# Mutating a nanobody against bacterial ribosomal protein bS18

The target is the bacterial small ribosomal subunit protein bS18: MTTSTTPPSTSAAPQKSRNQARRRLQDYFLQNKGVEIDFKNTELMRRFISPEGKILPGRRTGLSSKNQRKVTKAVKRARAIGLLPFTNHDA

The starting nanobody, numbered sequentially along its chain: QVQLQESGGGLVQAGGSLRLSCAASGRTDSLNNIGWYRQAPGKERELVATILKNGKTFYADSVRGRFTIARDNAKNTVYLQMNSLNPEDTAVYYCNANGYDRSTRRYLDYWGQGTQVTVSS

The two are predicted to dock like this:
Amino acid sequence: MTTSTTPPSTSAAPQKSRNQARRRLQDYFLQNKGVEIDFKNTELMRRFISPEGKILPGRRTGLSSKNQRKVTKAVKRARAIGLLPFTNHDA
Amino acid sequence: QVQLQESGGGLVQAGGSLRLSCAASGRTDSLNNIGWYRQAPGKERELVATILKNGKTFYADSVRGRFTIARDNAKNTVYLQMNSLNPEDTAVYYCNANGYDRSTRRYLDYWGQGTQVTVSS
């Protein structure tokens, strides 16, 4: 008697694609066209920083990969020139 | 832990001048910069000017050459001298200070209550 006992997986391959679509729907800069990623706008940059000063990962920000990289660069630039405080988390 | 108190707002005719003050009290040693944002009706809050602990200043392009930010360290007070005012400068002006407290490892962000600046033509 030959039987397959492998149960069906609920963590199938398309989960990566669904997460990417969800992230794009939540991207702040896609929802708010006309707002630029500007390192001088520290109030905006702080939306993407934890209370402890850690730059939030893309899963938490909901930003596209392109916008996440732009925000990360802008935050690091603001810290380097003194507009935002430097912390240990991302140095 | 830090309180910010703005003063010096009011009504002024176009072309006139006004000086805002932001007095900081409390534990100010962890602050990195103190500055000003403004918000006009129906618009997003925008950076106007800020001054860093080392004395370096930054200005929004719309106010460069007309506004000057300065700090009196003895009084823990930051001043914004606003010259050549025009009606587009009408807004609520908020003092903002940010910093990082190394003992608690937390970002600090403080805001004043805001002061109204109205420029009439």

Every structure and binding outcome here is a prediction drawn from a modeled interface, not a measurement.

## Asn33 to Ser, Leu52 to Ile, Leu108 to Tyr

The binder's Asn33 hydrogen-bonds to the backbone of target Leu83, its Leu52 rests on target Gly82 and Leu83, and its Leu108 has no steady contact. Do these mutations make a better, worse or equivalent binder?

Equivalent, by prediction, so the starting sequence remains the parent, the design to beat. The variant has no reliable pose to explain the tie.

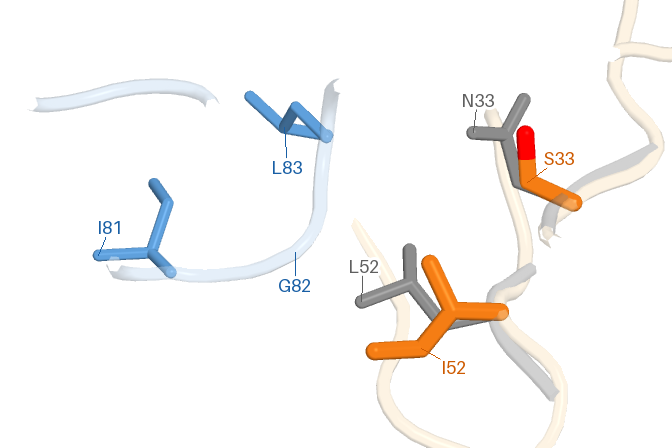
Leu52 to Ile and Asn33 to Ser on the parent's pose, with old side chains gray, new ones orange, and target Ile81, Gly82 and Leu83 blue. Dashes in these pictures mark polar contacts in a single prediction; the discussion ignores those that don't recur across predictions.

## Tyr100 to Thr, Arg105 to His, Tyr107 to Val

In the binder's CDR3 loop, Tyr100 lies against target Pro85 and Thr87, and Arg105 grazes target Glu52 and His89. Binder Tyr107 covers a patch including target Arg46, Ile49 and Pro85. Is binding diminished in this variant?

No, predicted binding is undiminished, and the parent stays. In a shifted pose, Val107 covers less but keeps a backbone-to-backbone hydrogen bond with target Pro51. That bond needs no particular side chain, which may explain the tolerance.

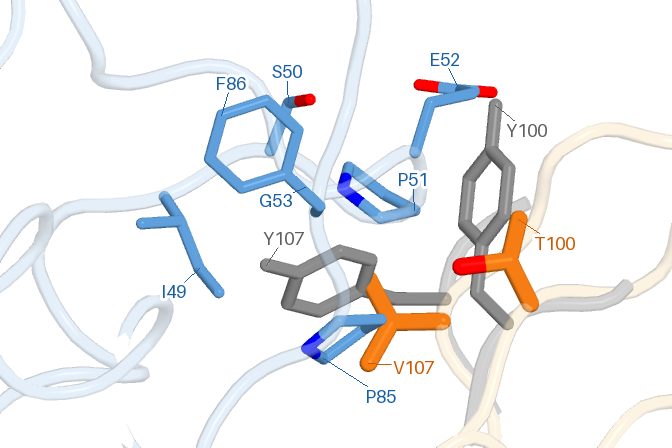
Tyr107 to Val and Tyr100 to Thr beside target Pro51, Glu52 and Pro85.

## Asn98 to Ser, Tyr100 to Leu, Asp109 to Ser

Binder Asn98 brushes target Arg46 and Leu83 through Pro85, Tyr100 leans on target Pro85, and Asp109 forms a salt bridge with target Arg46. Does binding rise after these mutations?

No, it is predicted to stay flat, and none is kept. The salt bridge goes and Leu100 finds no steady contact. The pose shifts, however, and a new backbone hydrogen bond between binder Leu47 and target Lys40 may help compensate.

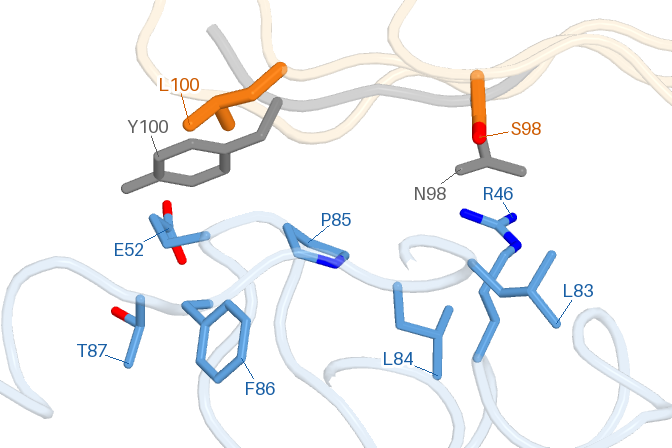
Tyr100 to Leu and Asn98 to Ser near target Arg46, Leu83 and Pro85.

## Thr50 to Asp, Gly99 to Tyr

Binder Thr50 only just reaches target Leu83, as Gly99 does target Pro85. With both replaced, would the nanobody be a poorer binder?

Yes, a poorer one is predicted, with no dependable pose. A charge beside a greasy leucine could be costly, as could a large ring replacing flexible glycine.

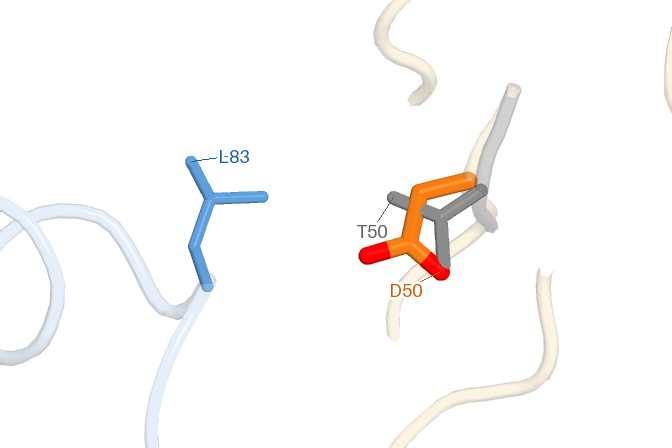
Thr50 to Asp, laid onto the parent's pose beside target Leu83.

## Leu52 to Val, Asn96 to Tyr, Arg106 to Thr

Binder Leu52 sits on target Gly82 and Leu83, Asn96 has no lasting contact, and Arg106 pairs with the negative charge of target Glu52. Do the mutations compromise binding?

No, the design is predicted to match the parent, which stays. As the pose shifts, Val52 meets target Ile81 and Thr106 meets target Pro51. Tyr96 touches target Thr42 and hydrogen-bonds to the target's Leu83 backbone, perhaps offsetting the lost salt bridge.

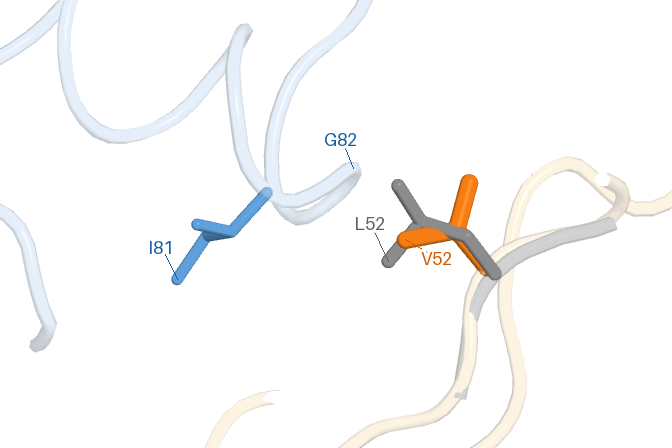
Leu52 to Val near target Ile81 and Gly82, with the parent laid onto the new pose.

## Asn96 to Ser, Asn98 to Asp, Tyr100 to Pro

Binder Asn96 makes no steady contact, Asn98 skims target Arg46 and Leu83 through Pro85, and Tyr100 covers target Pro85 and Thr87. Is this design better, worse or equivalent?

Worse, by prediction. No trustworthy pose emerges, but proline may distort the loop, and aspartate may be ill suited to the nearby target leucines.

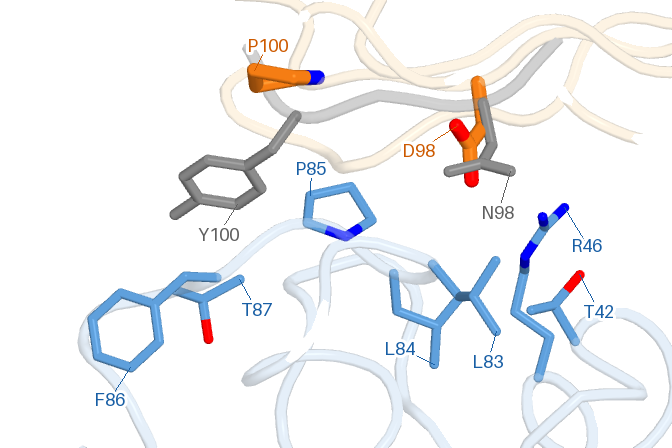
Tyr100 to Pro and Asn98 to Asp on the parent's pose, near target Arg46, Leu84 and Pro85.

## Leu52 to His, Asn98 to Gly

Binder Leu52 presses against target Gly82 and Leu83, while Asn98 sits at the fringe of contact. Is binding diminished when both change?

Yes, predicted binding is diminished, and the pose is uncertain. Polar histidine may fit this nonpolar patch poorly, or glycine may loosen CDR3.

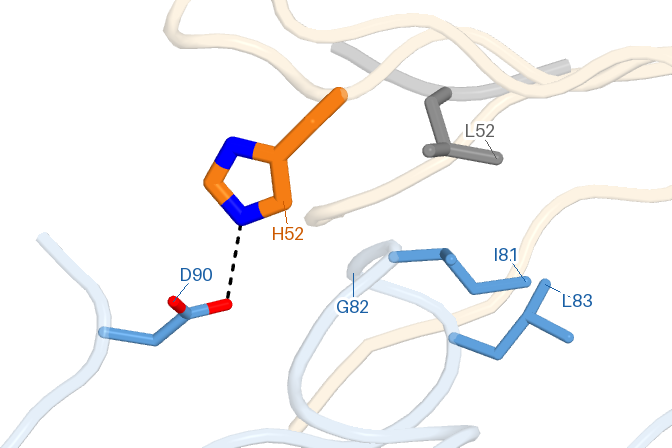
Leu52 to His near target Ile81, Gly82 and Leu83.

## Asn32 to Tyr, Asn98 to Trp, Tyr100 to Ser

Binder Asn32 hydrogen-bonds to the backbone of target Gly82. Like Tyr100, it also rests on target Pro85, which binder Asn98 merely grazes. Does binding rise with these replacements?

No, it is predicted to fall. The model settles on no clear pose, though losing Asn32's hydrogen-bonding amide is one plausible cause.

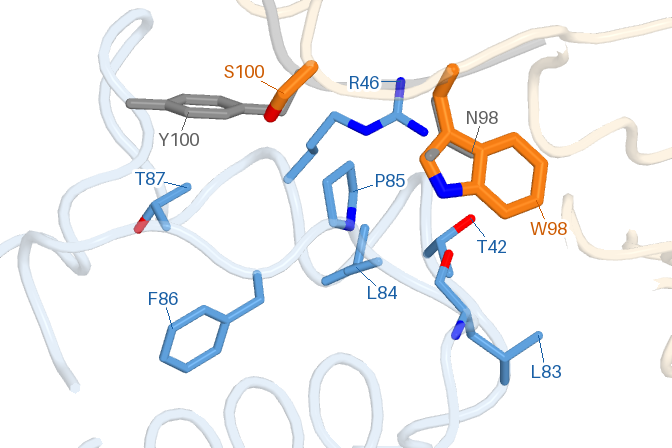
Asn98 to Trp and Tyr100 to Ser on the parent's pose, near target Arg46, Leu84 and Pro85.

## Asn98 to Val, Asp109 to Arg

Binder Asn98 lightly touches target Arg46, and binder Asp109 forms a salt bridge with it. Suppose both mutations were present: would this be a poorer binder?

Yes, a poorer one is expected. There is no reliable pose, but Arg109 would put a positive charge beside the target's arginine, probably turning attraction into repulsion.

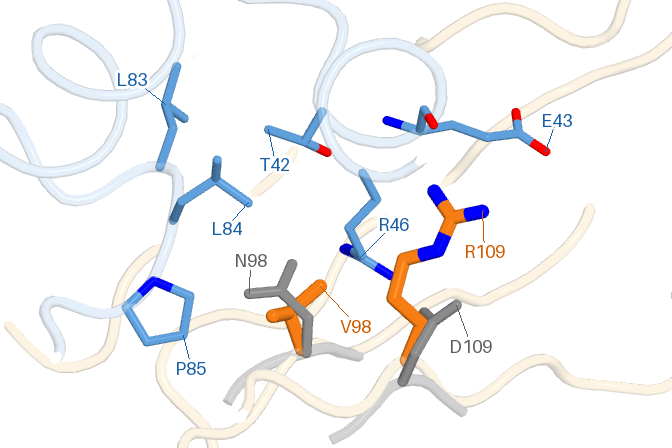
Asn98 to Val and Asp109 to Arg on the parent's pose, near target Glu43, Arg46 and Leu84.

## Asn98 to Trp, Tyr107 to Trp

Binder Asn98 makes only glancing contacts, whereas Tyr107 packs broadly and hydrogen-bonds to target Arg79 and the backbones of Pro51 and Pro85. Do two tryptophans compromise binding?

No, predicted binding matches the parent's, and neither is kept. Trp98 lies against target Arg46, Leu84 and Pro85, while Trp107 retains only the Pro51 bond and Pro85 packing. Gains and losses may cancel, and position 98 appears to have room for bulk.

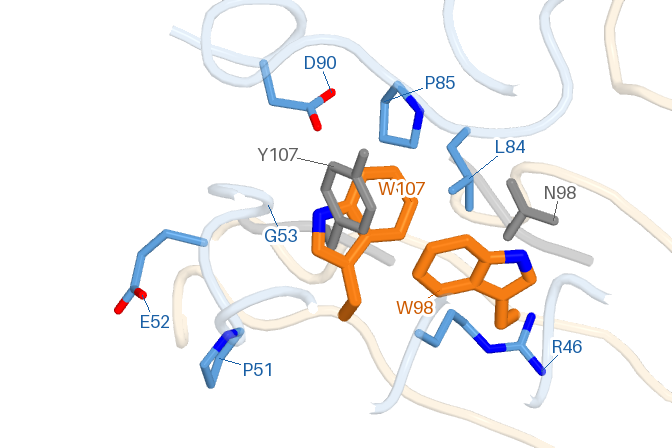
Tyr107 to Trp and Asn98 to Trp beside target Arg46, Pro51, Leu84 and Pro85.

## Asp29 to Ser, Asn33 to Ser, Tyr100 to Gly

Binder Asp29 has no stable contact, Asn33 bonds to the backbone of target Leu83, and Tyr100 lies on target Pro85 and Thr87. Is the result better, worse or equivalent?

It is predicted to be worse, with an unresolved pose. Threonine and leucine at binder position 100 appeared in tied designs, so glycine's flexibility is a likelier culprit than the missing ring.

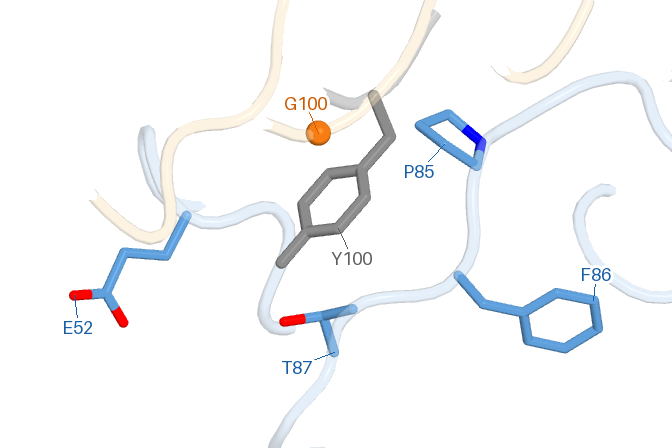
Tyr100 to Gly near target Pro85, Phe86 and Thr87.

## Asn32 to Leu, Gly99 to Ile, Tyr107 to Thr

Binder Asn32 bonds to the backbone of target Gly82, Gly99 brushes target Pro85, and Tyr107 spans the patch around that proline. Is binding diminished here?

Yes, it is computed to be diminished, and no firm pose emerges. Leucine cannot make asparagine's side-chain hydrogen bonds, and isoleucine may crowd the loop.

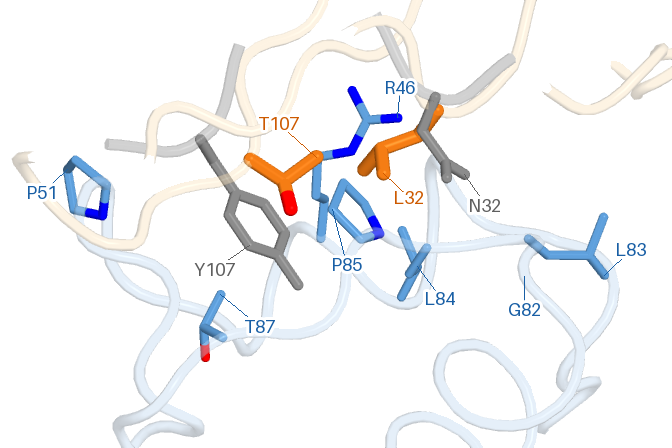
Tyr107 to Thr and Asn32 to Leu on the parent's pose, near target Pro51, Gly82 and Pro85.

## Tyr100 to Leu, Asp109 to Phe

Binder Tyr100 contacts target Pro85 and Thr87, and Asp109 holds the salt bridge to target Arg46. Does binding rise after this pair of mutations?

Yes, predicted binding rises, and this design becomes the parent. The pose shifts, with Phe109 against target Arg46 and Leu84 and Leu100 making no steady contact. An aromatic ring can cover both arginine's long side chain and leucine, which may outweigh the salt bridge. Leu100 earlier appeared in a tie, pointing toward Phe109 without isolating it.

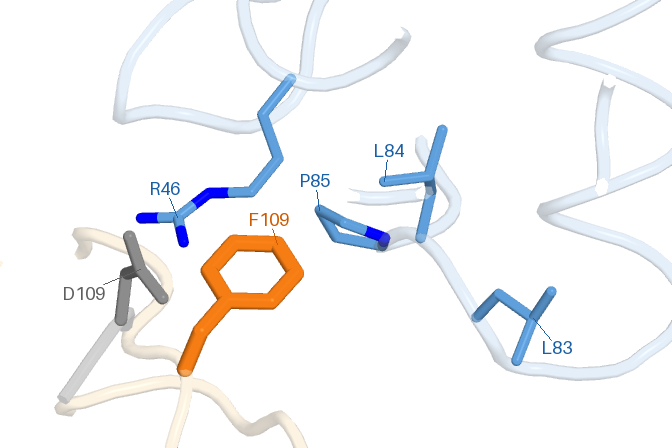
Asp109 to Phe beside target Arg46 and Leu84.

## Leu52 to Met, Phe58 to Asn

In the new parent, Leu52 touches target Ile81 and Gly82, while Phe58 nestles against target Phe39, Lys40 and Ile81. Would replacing both make a poorer binder?

Yes, a poorer one is predicted, without a reliable pose. Small, polar asparagine probably cannot replace the ring's hydrophobic packing, though methionine may contribute too.

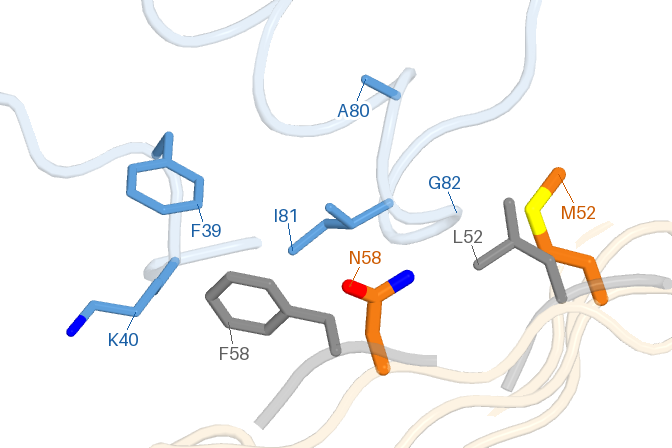
Leu52 to Met and Phe58 to Asn near target Phe39, Lys40 and Ile81.

## Asn33 to Asp, Arg105 to Lys

Binder Asn33 now hydrogen-bonds to the backbone of target Gly82, and Arg105 skims target Glu52. Do these mutations compromise binding?

Yes, they are predicted to compromise it. The pose is uncertain, but aspartate cannot donate a hydrogen bond to a backbone carbonyl, which may matter more than the mild change to lysine.

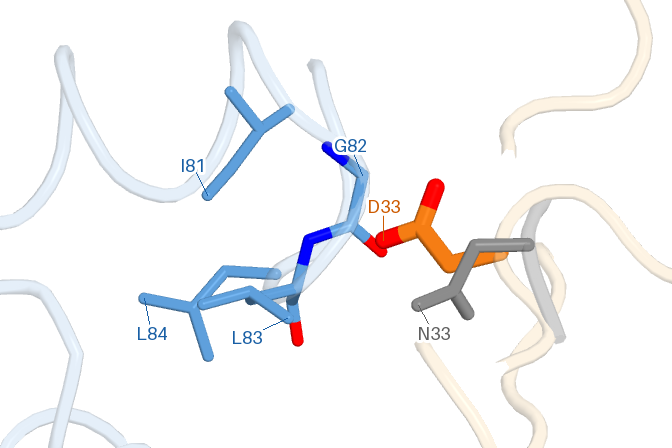
Asn33 to Asp on the parent's pose, near target Gly82 and Leu83.

## Thr50 to Met, Leu52 to Thr, Tyr107 to Leu

Binder Thr50 rests on target Ile81 and Leu83, and Leu52 on target Ile81 and Gly82. Binder Tyr107 touches target Glu52 and Pro85 and bonds to the Pro51 backbone. Is this design better, worse or equivalent?

Far better, by prediction, and it becomes the parent. Met50 covers target Gly82 and Leu83, Thr52 touches target Gly82, and Leu107 keeps the backbone bond while fitting against target Gly53 and Pro85. Binder Asn32 and Asn33 regain their original hydrogen bonds. The trio may seat the nanobody more snugly, but no single mutation can be credited.

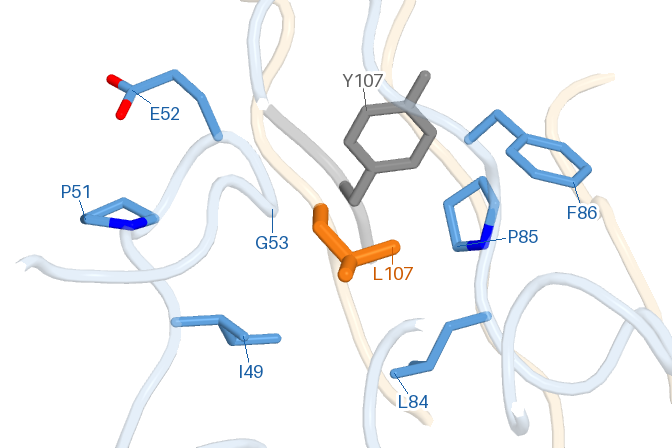
Tyr107 to Leu beside target Pro51, Gly53 and Pro85.

## Thr28 to Ile, Asp29 to Ser, Asn33 to Ser

In the binder's CDR1 loop, Thr28 and Asp29 lack steady contacts, while Asn33 bonds to the backbones of target Gly82 and Leu83. Is binding diminished in this variant?

No, predicted binding is enhanced, and all three mutations carry forward. Ile28 and Ser29 still make no steady contact. Ser33 keeps the bond to target Leu83, and binder Asn32 gains its own, plus contact with target Leu84. The smaller serine may make room for its neighbor, although earlier designs containing it showed no gain, so context probably matters.

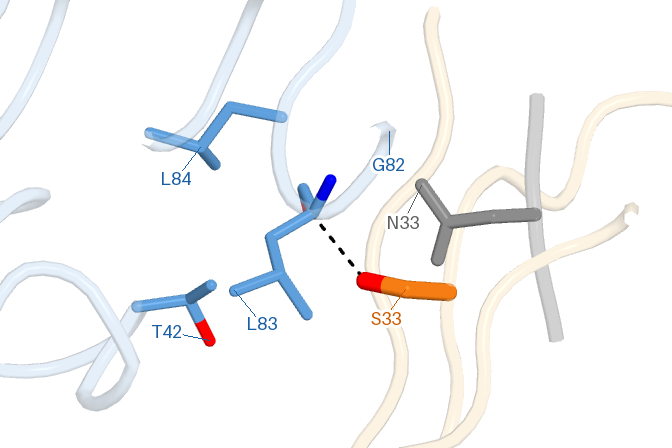
Asn33 to Ser beside target Gly82, Leu83 and Leu84.

## Ser33 to Thr, Tyr59 to Ala

Binder Ser33 touches target Leu83 and hydrogen-bonds to its backbone, while Tyr59 only grazes target Lys40. Does binding rise after these mutations?

No, it is predicted to fall sharply. Thr33 still touches the leucine but loses the hydrogen bond, and Ala59 still grazes the lysine. Binder Asn32 loses target Leu84, and binder Phe58 loses target Phe39. Threonine's extra methyl may crowd a tight site, or removing Tyr59 may unsettle its neighbor.

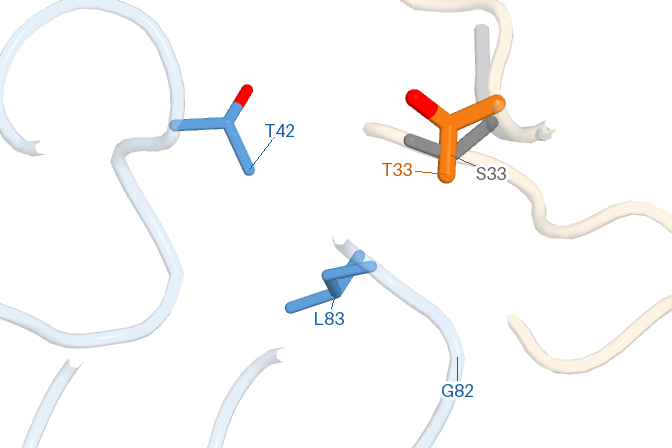
Ser33 to Thr near target Thr42, Gly82 and Leu83.

## What bS18 wants from a binder

The best design, predicted to bind far better than the start, carries Thr28 to Ile, Asp29 to Ser, Asn33 to Ser, Thr50 to Met, Leu52 to Thr, Tyr100 to Leu, Tyr107 to Leu and Asp109 to Phe: QVQLQESGGGLVQAGGSLRLSCAASGRISSLNSIGWYRQAPGKERELVAMITKNGKTFYADSVRGRFTIARDNAKNTVYLQMNSLNPEDTAVYYCNANGLDRSTRRLLFYWGQGTQVTVSS

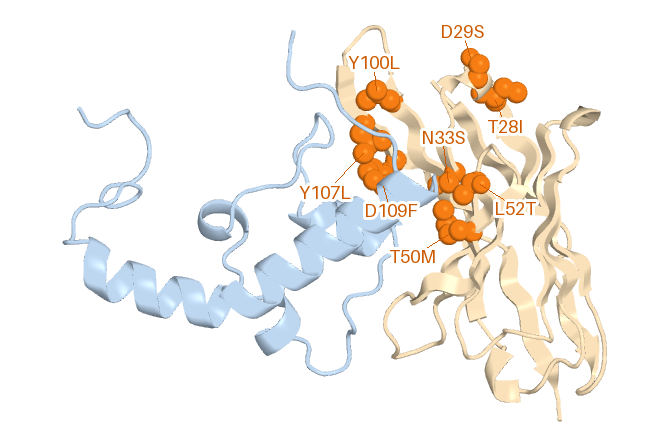
The final complex, with the target pale blue, the binder pale orange and the mutated side chains as orange spheres.

The predictions favor small hydrogen-bond donors, binder Asn32 and Ser33, facing the target backbone at Gly82 and Leu83. Around them they favor mostly nonpolar packing: binder Met50 and Thr52 on target Leu83, aromatic Phe58 on target Phe39 and Ile81, and aromatic Phe109 on target Arg46, Ile49 and Leu84.

Binder position 107 keeps its backbone bond to target Pro51 with several side chains, leucine in the best design. Binder Arg106 pairs with target Glu52, and the framework's Tyr37 and Trp111 rest on target Glu43.

Because mutations came in groups, the cautions are inferences. The predictions disfavor designs with aspartate at binder positions 33, 50 or 98, arginine at 109, bulk at 32 or 99, or glycine, proline or serine at 100. They also disfavor the designs that remove the ring at 58 or put threonine at 33.